A phenylalanine on one helix of the target, an ABM domain-containing protein from Bacteroidia, marked the site addressed by a 67-residue minibinder. Binding changes reported here were computed from predicted structures, and neither was measured.

Target sequence: MIIRFVKLEIHPEHILDFKTFTSAEKEDIITFPGCSHLEVLQDVNNPSVFFTVSHWQSENALNQYRDSSFFQTNWKKVKLWFTAKPEAWSLSK

Starting binder: SFAERYLALLKKKKVPEIEYDFIIRVSNRKKAKAEAALKNGEGDEKETRKLIELINKMYKLLDEKVQ

The predicted pose of the binder on its target:
């Protein structure tokens, strides 16, 4: 099992856009093969900072998601709202 | 929308087969919610019927690609 963390920094003018978008997409994302968990968390001290936490059956399942047209289309939209380069970690126990 | 996006990609043959099960599962959930909304008289009936129509078109394209 892979636990994927992604740190995003969102332009203050687009924080609501990002929250609305991710809220609408969460149910679809967790439906993707090999995904068993998804959370979108906001830093309590810096509202521009978000973490996504997702669980994937395997690194292959995660890579298939990241390569999918579903992910790529979503990513093209959300990256317009970034103020910093995203950071990501794929972790195992 | 999900339906409009994938319908366009399917027509252009730009969706890998590995994503078909995902598309079907998401579409089934969205169609079930739309049909329940029609039965309950909830939401915009015209937009809800349009969504169902788009999903049914996606199902037809997916059936044609499964050989």
């Amino acid at each position: 099992m892979i636990i994927r963390f992604v740190k995003l920094e969102i332009h203050p003018e687009h924080i609501l856009d990002f929250k609305t978008f991710t809220s609408a997409e969460k149910e679809d994302i967790i439906t993707f093969p090999g995904c068993s968990h998804l959370e979108v968390l906001q830093d309590v001290n810096n509202p521009s900072v978000f973490f996504t936490v997702s669980h994937w059956q395997s690194e292959n399942a995660l890579n298939q998601y990241r390569d999918s047209s579903f992910f790529q289309t979503n990513w093209k939209k959300v990256k317009l709202w970034f103020t910093a380069k995203p950071e990501a970690w794929s972790l195992s126990k | 929308s999900f339906a409009e996006r994938y319908l366009a990609l399917l027509k252009k043959k730009k969706v890998p087969e590995i994503e078909y099960d995902f598309i079907i599962r998401v579409s089934n959930r969205k169609k079930a919610k739309a049909e329940a909304a029609l039965k309950n008289g909830e939401g915009d009936e015209k937009e809800t019927r349009k969504l169902i129509e788009l999903i049914n078109k996606m199902y037809k394209l997916l059936d044609e690609k499964v050989q």

At the start, that phenylalanine, Phe70, met binder Phe2 and Tyr6 from helix 1 and Phe22 from helix 2. Further along helix 2, basic side chains faced the target's Glu27 and Asp28. Each trial was compared with the parent, the best design up to that point.

## Trial 1: R5H and L7A

In binder helix 1, Arg5 lay against target Thr73 and hydrogen-bonded to Asn74, while Leu7 had no steady contact. With R5H and L7A, computed binding went up, and both were kept. His5 touched and hydrogen-bonded to target Ser69, while binder Glu19 lost a bond to that serine and reached target Phe32. Ala7 made no steady contact, but neither substitution was tested alone.

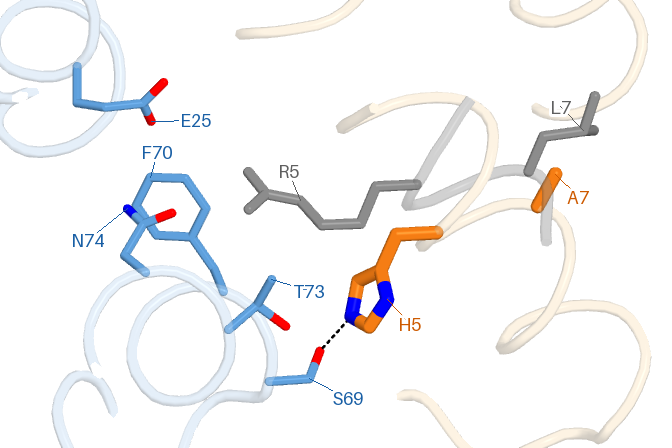
R5H and L7A near target Ser69, Thr73 and Asn74, with old side chains gray, new ones orange and target residues blue. Dashes in these pictures mark polar contacts in a single prediction; the discussion ignores those that don't recur across predictions.

## Trial 2: R25L and R29N

Both of these helix 2 arginines contacted target Thr31, and Arg29 also formed salt bridges with Glu27 and Asp28. Computed binding fell sharply under R25L and R29N. The variant could not be placed reliably on the target. Losing positive charge beside an acidic patch was a plausible cause.

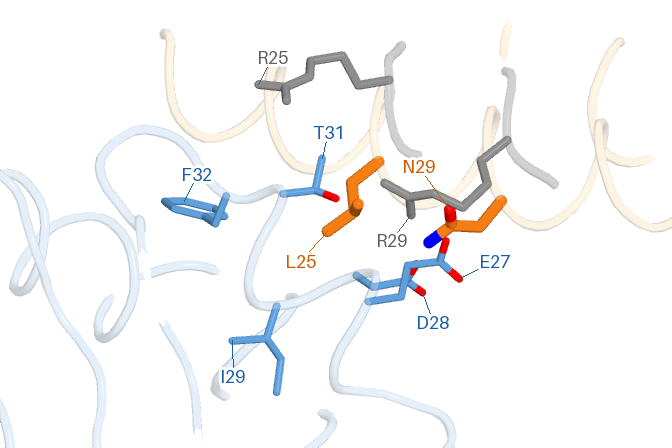
R25L and R29N, laid onto the parent's pose, near target Glu27, Asp28 and Thr31.

## Trial 3: I18M and E19A

Binder Ile18 grazed target Pro33 and Gln64, and Glu19 rested on Phe32 and Ser68. Together, I18M and E19A sent computed binding far down. No dependable pose emerged, so it was only an inference that alanine was too short to replace the glutamate.

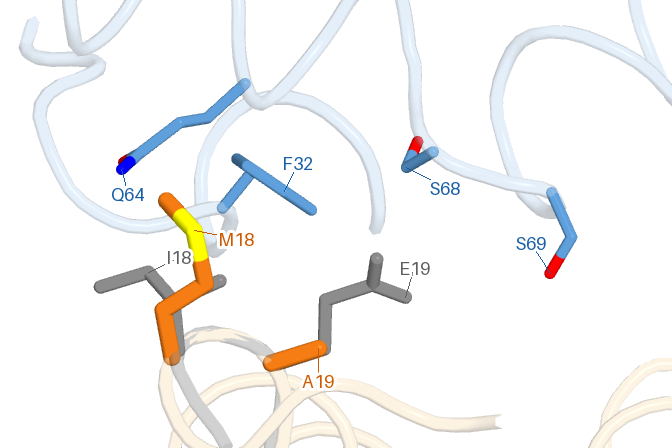
I18M and E19A, overlaid on the parent's pose, with target Phe32, Gln64 and Ser68.

## Trial 4: H5Y and K30Y

Tyrosines replaced binder His5, which hydrogen-bonded to target Ser69, and Lys30, which paired with target Asp28. Computed binding went down. Tyr5 leaned on target Ser69 and Phe70, while binder Phe2 and Tyr6 lost their hold on Phe70. Tyr30 touched Asp28 and offered a hydrogen bond in place of the salt bridge. Crowding in helix 1, the lost charge or both may have been responsible.

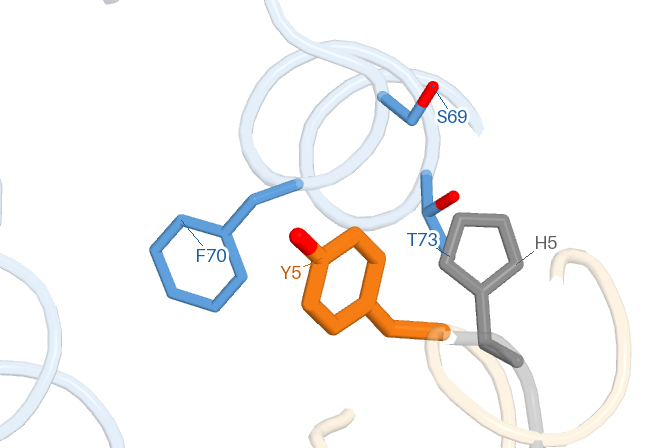
H5Y beside target Ser69, Phe70 and Thr73.

## Trial 5: E19Q and R25Y

E19Q neutralized the binder glutamate lying on target Phe32 and Ser68, and R25Y replaced the arginine against target Thr31. The result was a large drop in computed binding. The predicted complex was too uncertain to show which substitution mattered.

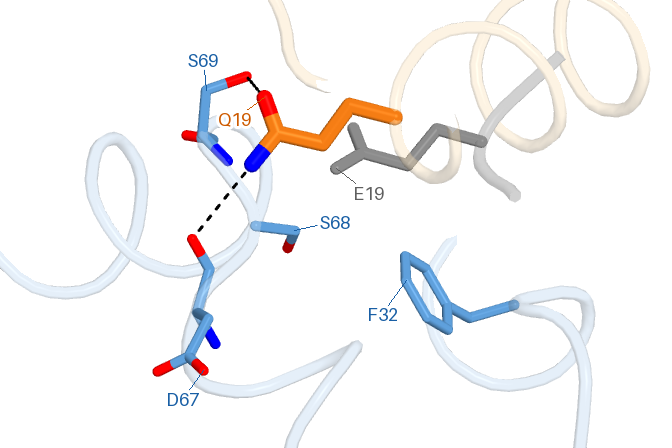
E19Q with target Phe32, Ser68 and Ser69.

## Trial 6: I23W

Ile23, in binder helix 2, had no lasting contact with the target. I23W raised computed binding greatly and joined the parent. The tryptophan packed against target Phe70, suggesting that its broad ring spanned a gap isoleucine could not.

Helix 1 contacts shifted too. Binder Glu4 gained a salt bridge to target Lys77, and His5 gave up its Ser69 bond and settled on Phe70 and Thr73. Binder Phe2 left Phe70, and Tyr6 lost its bond to that residue's backbone.

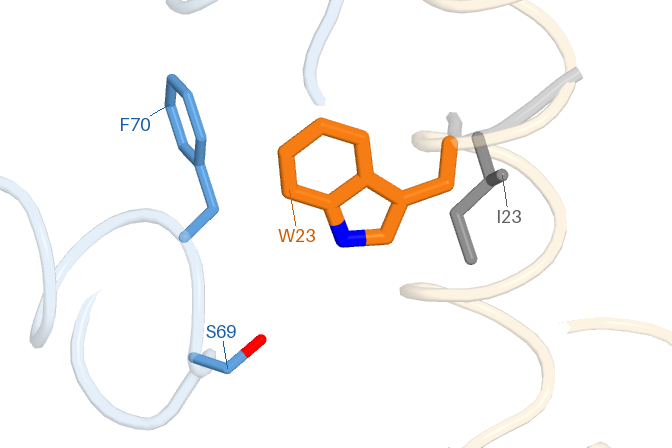
I23W next to target Ser69 and Phe70.

## Trial 7: F22W and W23F

This trial swapped two binder aromatics: Phe22, nestled among target Asp28, Thr31, Phe32, Pro33 and Phe70, and Trp23, on Phe70. Computed binding went down steeply. Trp22 hydrogen-bonded to the Asp28 backbone but missed Pro33, Phe23 made no steady contact, and the salt bridge from binder Glu4 disappeared. Ring size and shape apparently mattered at one or both positions.

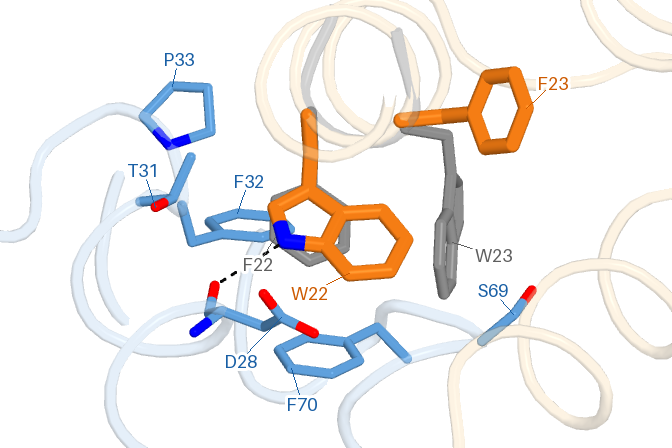
F22W and W23F among target Asp28, Thr31, Phe32, Pro33 and Phe70.

## Trial 8: F22I

F22I put a branched aliphatic side chain in place of the binder ring that touched both the target's Phe32 loop and its Phe70 helix. A large fall in computed binding followed, with no trustworthy pose. Hydrophobicity alone seemed insufficient here.

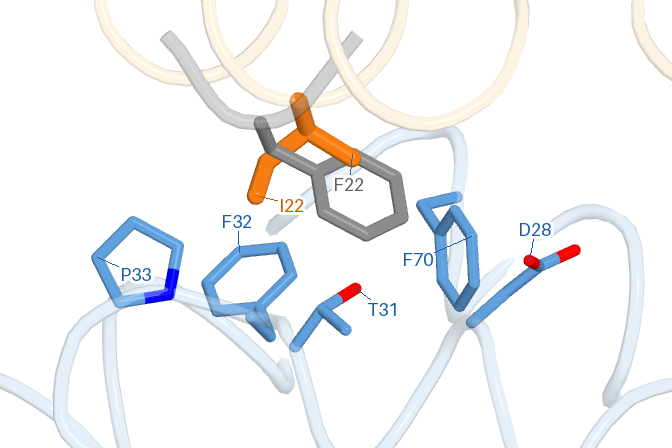
F22I facing target Thr31, Phe32, Pro33 and Phe70.

## Trial 9: F22V

The same binder phenylalanine, with its contacts around target Phe32 and Phe70, became valine. Computed binding ended far below the parent's, and the binder's placement was uncertain. Valine probably left empty much of the space the flat ring had filled.

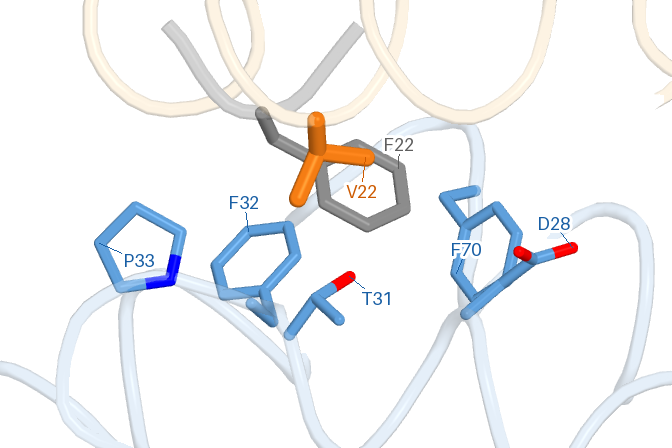
F22V with target Asp28, Phe32, Pro33 and Phe70.

## Trial 10: R29H

Binder Arg29 formed salt bridges with target Glu27 and Asp28 and a hydrogen bond with Thr31. R29H lowered computed binding by a wide margin. His29 touched and hydrogen-bonded to Glu27 only. Shorter and mostly uncharged, histidine likely could not engage the acidic pair as arginine had, a reading that also fit the asparagine in trial 2.

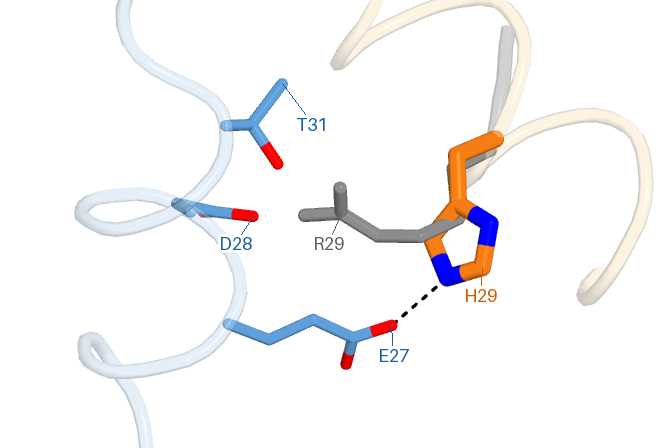
R29H opposite target Glu27, Asp28 and Thr31.

## Trial 11: I18D and K57E

In this parent, binder Ile18 sat against target Phe32, Pro33 and Gln64, whereas Lys57 in helix 3 had no stable contact. With I18D and K57E, computed binding dropped heavily. Neither new residue engaged the target. Binder Phe22 and Val26 lost target Asp28, although Phe2 picked up Asp28 and Phe70. A carboxylate probably suited the largely nonpolar patch poorly, but K57E may have contributed.

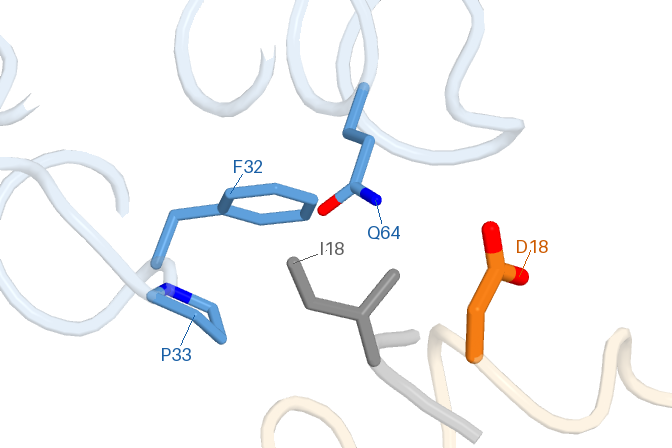
I18D near target Phe32, Pro33 and Gln64.

## Trial 12: F22L and R25Q

F22L removed the binder ring between target Phe32 and Phe70, while R25Q shortened the arginine on target Thr31. Computed binding went far down, and no reliable complex was predicted. The other aliphatic substitutions at position 22 pointed to leucine as a cause, without clearing the glutamine.

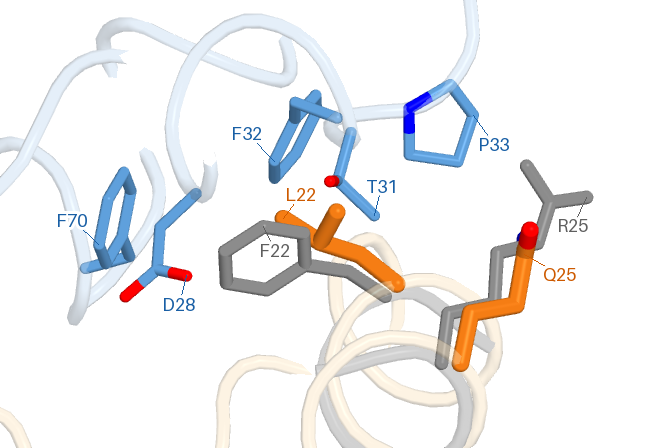
F22L and R25Q, superimposed on the parent's pose, with target Thr31, Phe32 and Phe70.

## Trial 13: W23V

Valine took the place of binder Trp23, which lay on target Phe70. The loss in computed binding was large. Val23 had no steady contact, and binder His5 traded its bond with target Asn74 for one with Ser69. Like isoleucine and phenylalanine, valine seemed to lack the reach needed here.

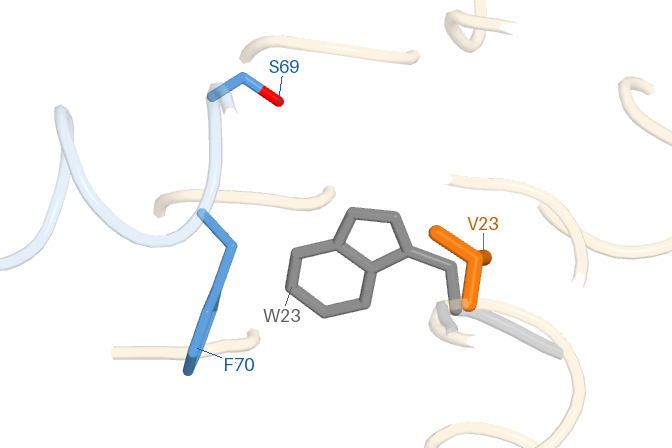
W23V alongside target Ser69 and Phe70.

## Trial 14: A8I and K33R

Binder Ala8 just brushed target Thr73, and Lys33 formed a salt bridge with Glu27. A8I and K33R left computed binding about level and were not kept. Arg33 preserved the salt bridge and Ile8 only skimmed target Ser69 and Thr73, which probably explained why so little changed.

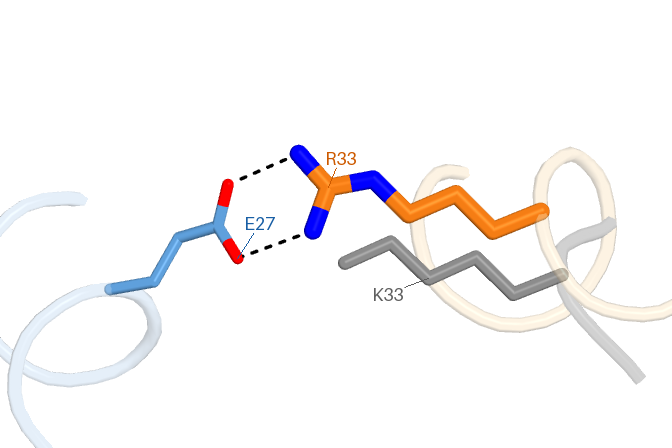
K33R across from target Glu27.

## Trial 15: H5L

Binder His5 rested on target Phe70 and Thr73 and hydrogen-bonded to Asn74. H5L brought computed binding down sharply. Leucine retained the packing but could not form the hydrogen bond, suggesting that histidine's polar ring mattered.

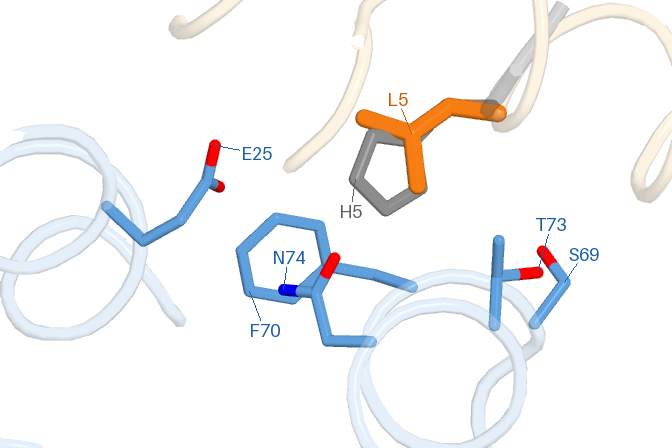
H5L by target Phe70, Thr73 and Asn74.

## Trial 16: K12L and I18V

Lys12, in a binder loop, made glancing contact with target Ser69, and Ile18 touched Phe32, Pro33 and Gln64. Computed binding went up with K12L and I18V, and both were retained. Leu12 stayed marginal, while Val18 kept Pro33 and Gln64. Binder Glu19 gained packing on target Ser69 and a hydrogen bond to the Phe70 backbone. A smaller neighbour may have let it settle closer, though the two substitutions were not separated.

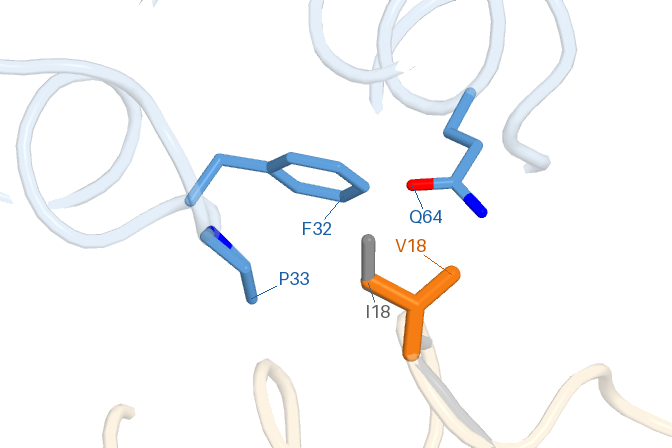
I18V with target Phe32, Pro33 and Gln64.

## The resulting design

The best design came from trial 16 and carried R5H, L7A, K12L, I18V and I23W. Its computed binding was far above that of the start, and its interface was predicted with confidence.

Final binder: SFAEHYAALLKLKKVPEVEYDFWIRVSNRKKAKAEAALKNGEGDEKETRKLIELINKMYKLLDEKVQ

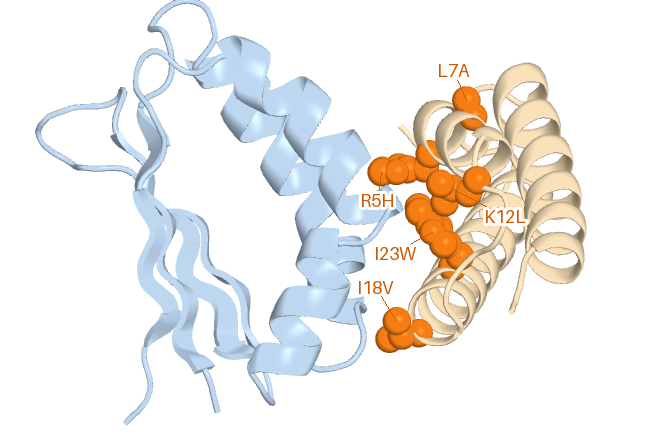
The final complex, with the target pale blue, the binder pale orange and side chains that differ from the start as orange spheres.

## What the target wanted

The predictions favored an aromatic pair on binder helix 2: Phe22 between the target's Phe32 loop and Phe70, and Trp23 reaching Phe70. They also favored Arg29 against target Glu27 and Asp28, accompanied by basic residues at 30 and 33, and a histidine at 5 that could both pack and hydrogen-bond. A compact hydrophobic residue at 18, Glu19 beside target Ser69 and Arg25 on target Thr31 completed the pattern, though those positions were only varied in paired substitutions.

The changes to avoid, by the same predictions, were aliphatic side chains at binder position 22, smaller ones at 23, leucine at 5, loss of the long cationic side chain at 29 and probably an acid at 18.